Substitutions in a nanobody modelled against a bacterial GIY-YIG nuclease family protein

The site on this GIY-YIG nuclease family protein posed a problem of mixed chemistry. Built mostly from loops, it set hydrophobic side chains among serines and charges of both signs, so a binder had to cover nonpolar surface without stranding polar groups. All structures and outcomes below were computed rather than measured, with each effect resting on how favorably a predicted interface was rated.

Target sequence: MNIIFDEHEFSLPTRIAEWEPPKKPGLYVILKADLSSSPIPLKPIYFGQTRNFAERGFLKSHENYKYWVKEAGSEDSIFIAIYIMLGSIEEERKTMEDDLIAKYRPVCN

Starting nanobody: QVQLVESGGGLVQAGGSLRLSCAASGSDGRPPIMGWYRQAPGKQRELVAAITSDGRIKYADSVKGRFTLSRDNAKNTVYLQMNSLKPEDTAVYYCNVLDYAPYWGQGTQVTVSS

Residues are numbered sequentially along each chain, not by an antibody convention. In the starting model, the nanobody's CDR3 lay against target Leu12 to Arg15, Glu18, Leu42 and Phe79. Its CDR1, CDR2 and framework met the target loop around Leu35 and Pro41. Each mutant was made from, and compared with, the best design so far.

Mutant 1. With A101V and P102V included in CDR3, the binder was predicted to underperform the starting design. Ala101 had rested on target Leu12, and Pro102 on Leu12, Pro13 and Ile40. The mutant could not be placed reliably on the target. Two branched side chains may have crowded this patch, or losing proline may have loosened the loop, but the effects could not be separated. Neither substitution was kept.

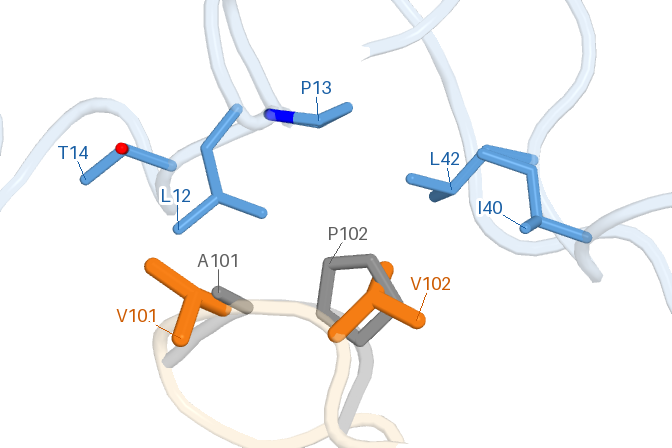
A101V and P102V near target Leu12, Pro13, Thr14, Ile40 and Leu42, with old side chains in gray, new ones in orange and target residues in blue. Here and below, any dashes link polar atoms that lie close in one sampled model; the text follows the consensus of the predictions, so the two can differ.

Mutant 2. Swapping in T52S in CDR2 gave a stronger predicted binder. Thr52 had pressed against target Leu35, whereas serine, one methyl group smaller, only grazed it. Elsewhere, binder Asp28 gained a salt bridge with target Arg15, and binder Ile33 lost contact with target Ala33. The smaller residue may have let the nanobody settle differently, since the local contact alone did not explain the gain. T52S was carried forward.

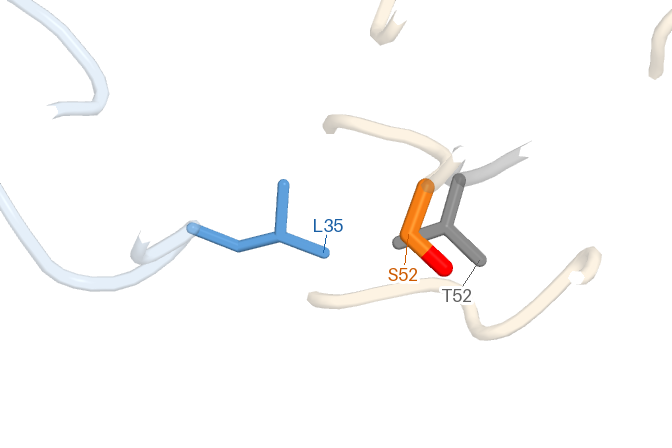
T52S beside target Leu35.

Mutant 3. For L98R with P102I, both in CDR3, the affinity prediction was a large decline from the best design so far. Leu98 had occupied a hydrophobic patch formed by target Ala33, Pro41, Leu42 and Phe79, while Pro102 had met Leu12, Pro13 and Ile40. No dependable binding mode emerged. Burying arginine among nonpolar groups was probably costly, although the loss of proline could also have contributed. Both were discarded.

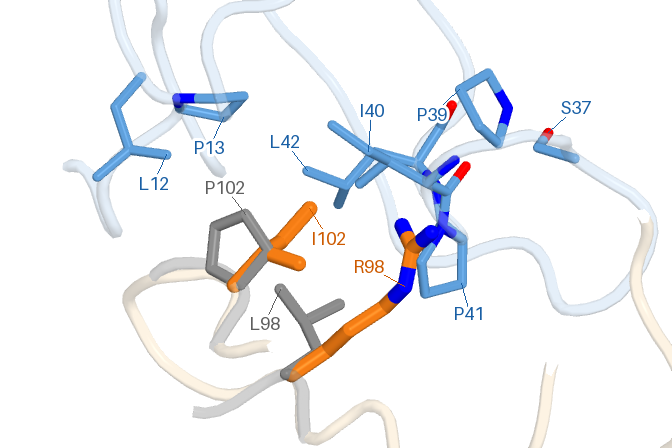
L98R and P102I, laid onto the earlier design's pose, with target Leu12, Pro13, Ser37 and Pro39 to Leu42.

Mutant 4. With G29R present in CDR1, the nanobody was expected to outbind the best design so far. Gly29 had made no consistent contact, whereas Arg29 lay against target Arg15. Arginines can stack despite their like charges, which may have applied here. Binder Ile33 also gained contacts with target Ala33, Asp34 and Pro41. This added packing apparently outweighed the loss of the Asp28 salt bridge and of a backbone hydrogen bond between binder Arg45 and target Ser38. Asp28 also ceased to sit near the like charge of target Glu18. G29R was retained.

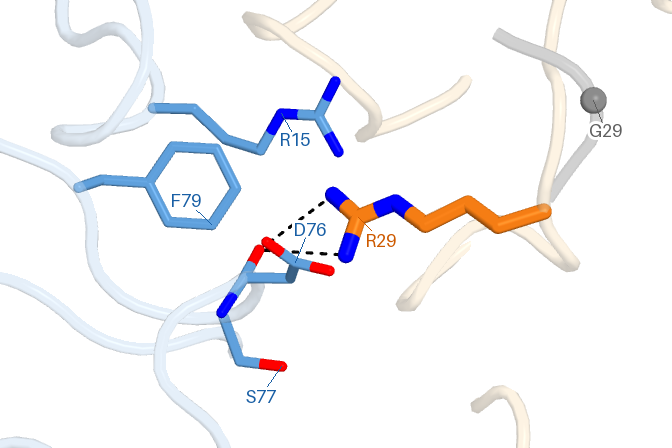
G29R with target Arg15, Asp76, Ser77 and Phe79.

Mutant 5. Introducing R29G in CDR1 and D99E in CDR3 left a much weaker predicted binder. The reversion removed the side chain lying against target Arg15. The second substitution lengthened an acid that had, in this background, only brushed Arg15 and Phe79. The resulting complex was too uncertain to assign contacts. Undoing the previous gain plausibly accounted for part of the decline, but the share due to glutamate was unknown. Neither was kept.

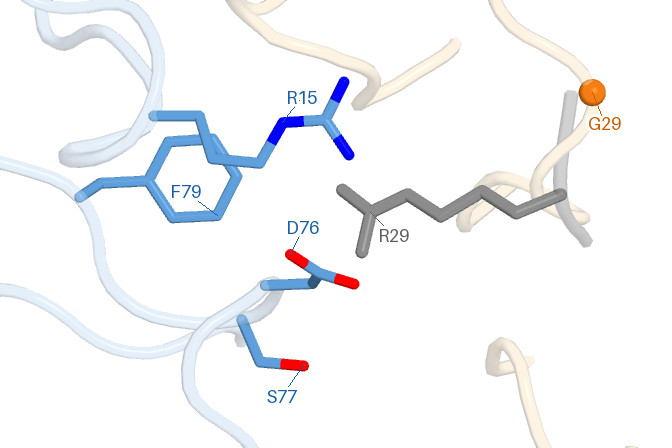
R29G with target Arg15, Asp76, Ser77 and Phe79.

Mutant 6. The affinity estimate for R56S in CDR2 showed no real departure from the best design so far. Arg56 had leaned on target Leu35, and the short serine scarcely reached it. That contact therefore seemed to contribute little, as might be expected of a flexible, charged side chain beside a leucine. Arg56 stayed.

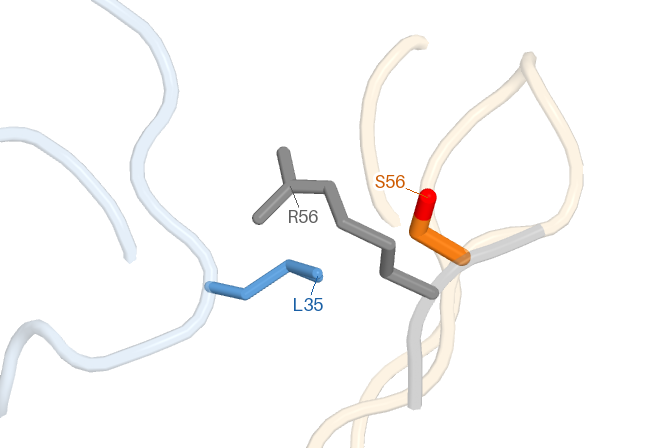
R56S beside target Leu35.

Mutant 7. Carrying P32V in CDR1 and S53R in CDR2, the binder was predicted to outperform the best design so far. Pro32 had lightly touched target Ala33, and Val32 extended this faint contact to Asp76 and Ser77. Ser53 had lacked a regular partner, whereas Arg53 formed a salt bridge with target Asp76, though it also approached the positive Arg15. Binder Asp99 regained a salt bridge with Arg15. The new charge pairs offered a plausible explanation, but neither substitution was tested alone. Both were carried forward.

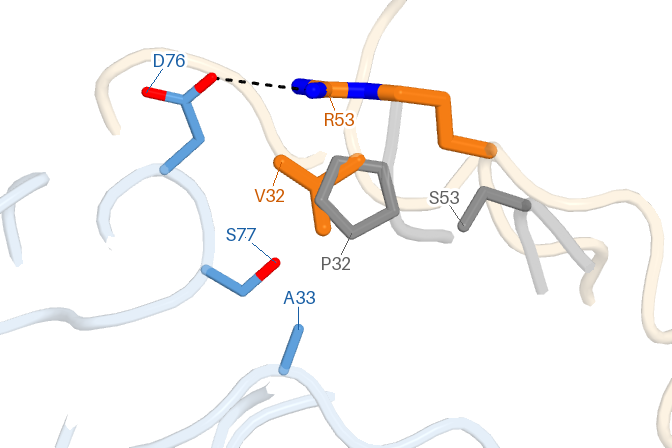
P32V and S53R with target Ala33, Asp76 and Ser77.

Mutant 8. Swapping in D99G in CDR3 weakened predicted binding. Asp99 had formed a salt bridge with target Arg15, while glycine offered that residue only a backbone hydrogen bond. The main chain apparently could not replace the charge pair, and glycine may also have made the loop more flexible. Asp99 was kept.

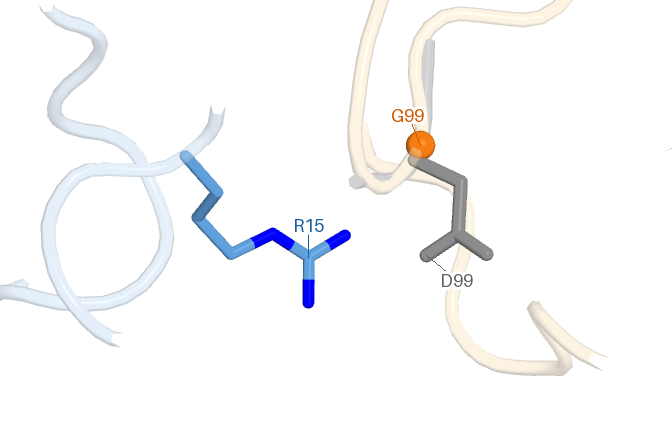
D99G beside target Arg15.

Mutant 9. For R29E in CDR1, computed affinity fell far below that of the best design so far. By then Arg29 both lay against target Arg15 and paired with Asp76. Glu29 held no lasting contact, even with the oppositely charged Arg15. The salt bridge from binder Arg53 to Asp76 also disappeared, as did contacts from binder Ile33 to target Asp34 and from binder Leu47 to target Ser38. Binder Trp104 gained a contact with target Pro39. Repulsion from Asp76 may have displaced the loop and disturbed the wider interface. Arg29 remained.

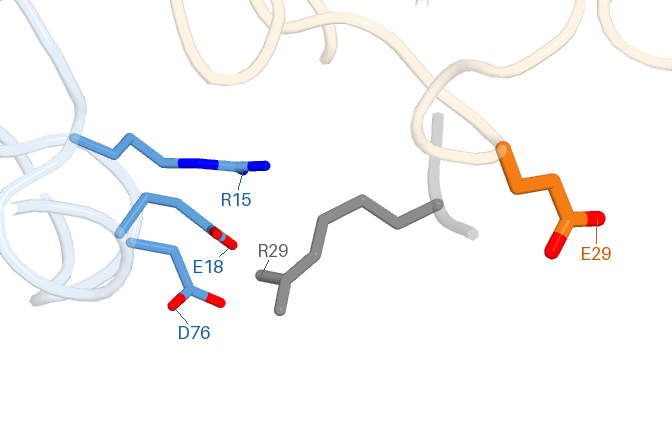
R29E with target Arg15, Glu18 and Asp76.

Mutant 10. With S52G and K58G included in CDR2, the binder was expected to fall far short of the best design so far. Ser52 and Lys58 had both been in contact with target Leu35, and without them the nanobody found no well-defined position. Two glycines probably uncovered the leucine and loosened CDR2, although either might have dominated. The pair was discarded.

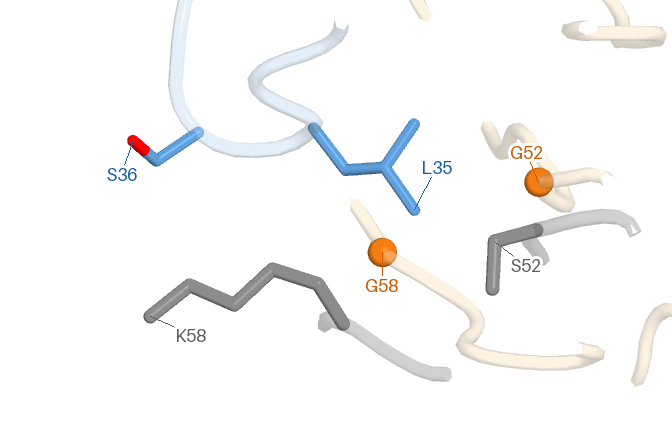
S52G and K58G with target Leu35 and Ser36.

Mutant 11. Swapping in P102F in CDR3 produced a much weaker predicted binder. Pro102 had fitted against target Leu12 and Ile40, and the phenylalanine mutant yielded no trustworthy complex. This substitution isolated a position where valine and isoleucine had also accompanied uncertain models. All three were hydrophobic, suggesting that proline's compact ring or backbone constraint mattered more than nonpolar character. Pro102 was kept.

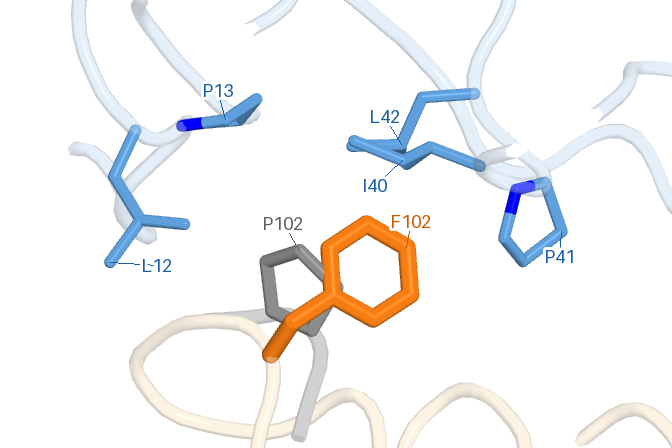
P102F with target Leu12, Pro13, Ile40, Pro41 and Leu42.

Mutant 12. The affinity prediction for Y100E with A101V, both in CDR3, was an improvement over the best design so far. Glu100 preserved the tyrosine's main-chain hydrogen bond with target Arg15 and its contact with Glu18, but not its contact with Thr14. Val101 reached Thr14 in addition to Leu12, which alanine had already touched. Valine may have filled this space better, and glutamate may have suited the nearby Arg15, though no salt bridge appeared. Credit could not be divided, but valine's acceptance here pointed to P102V as the likelier liability in mutant 1. Both were retained.

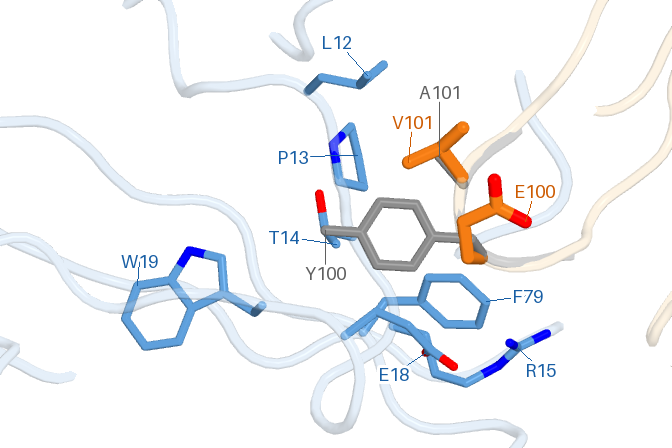
Y100E and A101V with target Leu12 to Arg15, Glu18, Trp19 and Phe79.

Mutant 13. With D99G introduced into this newer background, the binder was predicted to underperform the best design so far by a wide margin. Glycine kept the backbone hydrogen bond to target Arg15 but lost the salt bridge. Binder Arg53 now lay near Arg15, and binder Val32 reached Phe79. Binder Tyr37, Arg56 and Lys58 lost contacts with target Ile40, Leu35 and Ser36, respectively. The neighboring Glu100 evidently could not stand in for Asp99, which was again kept.

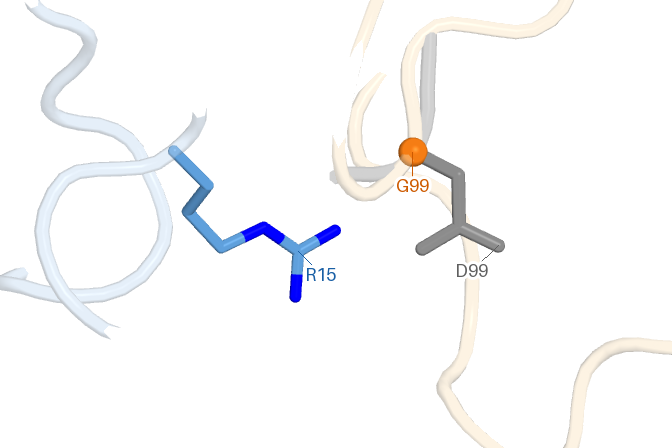
D99G and target Arg15.

Mutant 14. Swapping in R30K in CDR1 left predicted binding about the same. Neither arginine nor lysine engaged the target consistently, and the charge was conserved, so little appeared to change at the interface. Arg30 stayed.

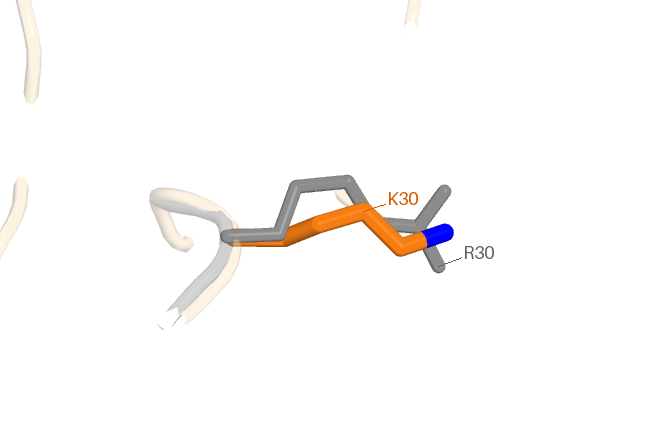
R30K, with no target residue close enough to be drawn.

Mutant 15. For I51W with R53K, both in CDR2, modelled affinity declined steeply. Ile51 had skimmed target Leu35, whereas tryptophan made no stable contact. Lys53 maintained the salt bridge with target Asp76 but sat near the like charge of Arg15. Binder Tyr37 lost its hydrogen bond to target Ser37 and its contact with Ser38, and binder Ile33 left Asp34. New contacts from binder Val32 to Phe79 and from Lys58 to Ser36 did not compensate. The bulky tryptophan may have distorted CDR2, but lysine could not be excluded as a cause. Both were discarded.

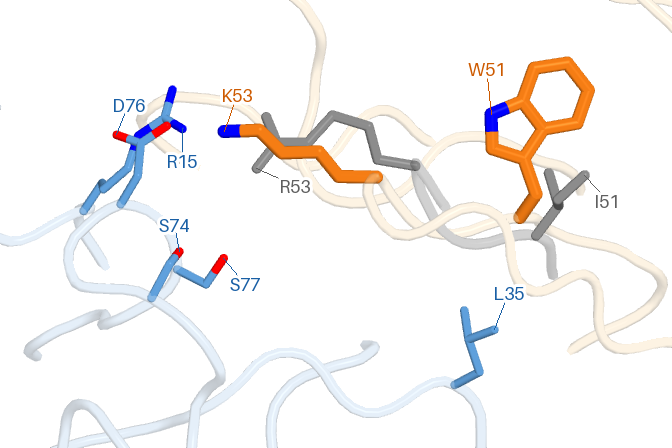
I51W and R53K with target Arg15, Leu35, Ser74, Asp76 and Ser77.

Mutant 16. With D28P in CDR1 and D54G in CDR2, the nanobody was expected to outbind the best design so far. Neither position made regular target contact before or after. However, binder Arg30 gained a backbone hydrogen bond to target Arg15 and a salt bridge with Asp76, and binder Val32 settled against Asp76. The effect thus seemed indirect: proline may have reshaped CDR1, or removing two acids may have eased the approach to Asp76. Both were carried forward.

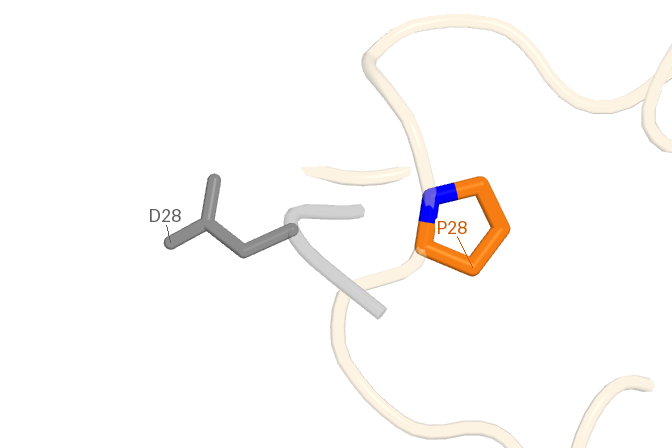
D28P, with the old binder laid onto the new pose and no target residue close enough to be drawn.

Mutant 16 was the best design overall, combining D28P, G29R, P32V, T52S, S53R, D54G, Y100E and A101V. It was predicted to bind far better than the starting nanobody, with a confidently modelled interface.

Final nanobody: QVQLVESGGGLVQAGGSLRLSCAASGSPRRPVIMGWYRQAPGKQRELVAAISRGGRIKYADSVKGRFTLSRDNAKNTVYLQMNSLKPEDTAVYYCNVLDEVPYWGQGTQVTVSS

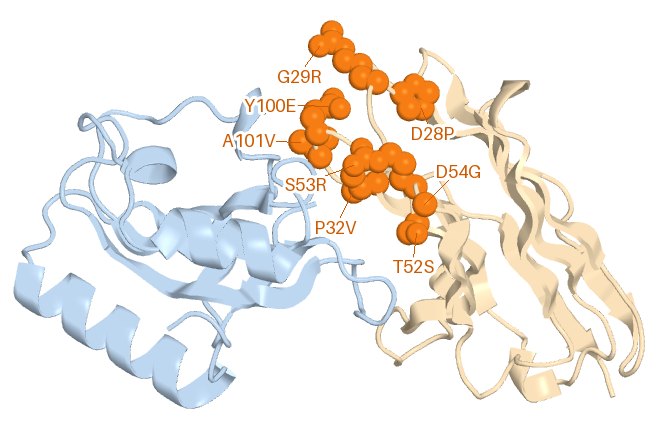
The final complex, with the target in pale blue, the binder in pale orange and side chains that differ from the start as orange spheres.

The predictions favored a binder that answered both target charges. Arg15 was best met by Asp99 and by backbone hydrogen bonds from binder positions 30, 99 and 100. Asp76 suited basic side chains, finally Arg30 and Arg53. Between and around these pairs, binder Leu98 and Ile33 covered the hydrophobic surface near target Ala33 and Pro41, Val32 met Phe79, and Val101 met Leu12 and Thr14. Framework Tyr37 and Leu47 held the target loop from Ser36 to Pro41, while Ser52 and Lys58 flanked Leu35, with Arg56 apparently dispensable. Arg29 and Pro102 were also favored, although neither was among the final model's steady contacts.

The predictions argued against an acid at binder position 29, glycine at 99 and larger hydrophobic residues at 102. Less certainly, because they were tested only in pairs, they disfavored a charge at 98, a bulky ring at 51 and glycines at 52 and 58.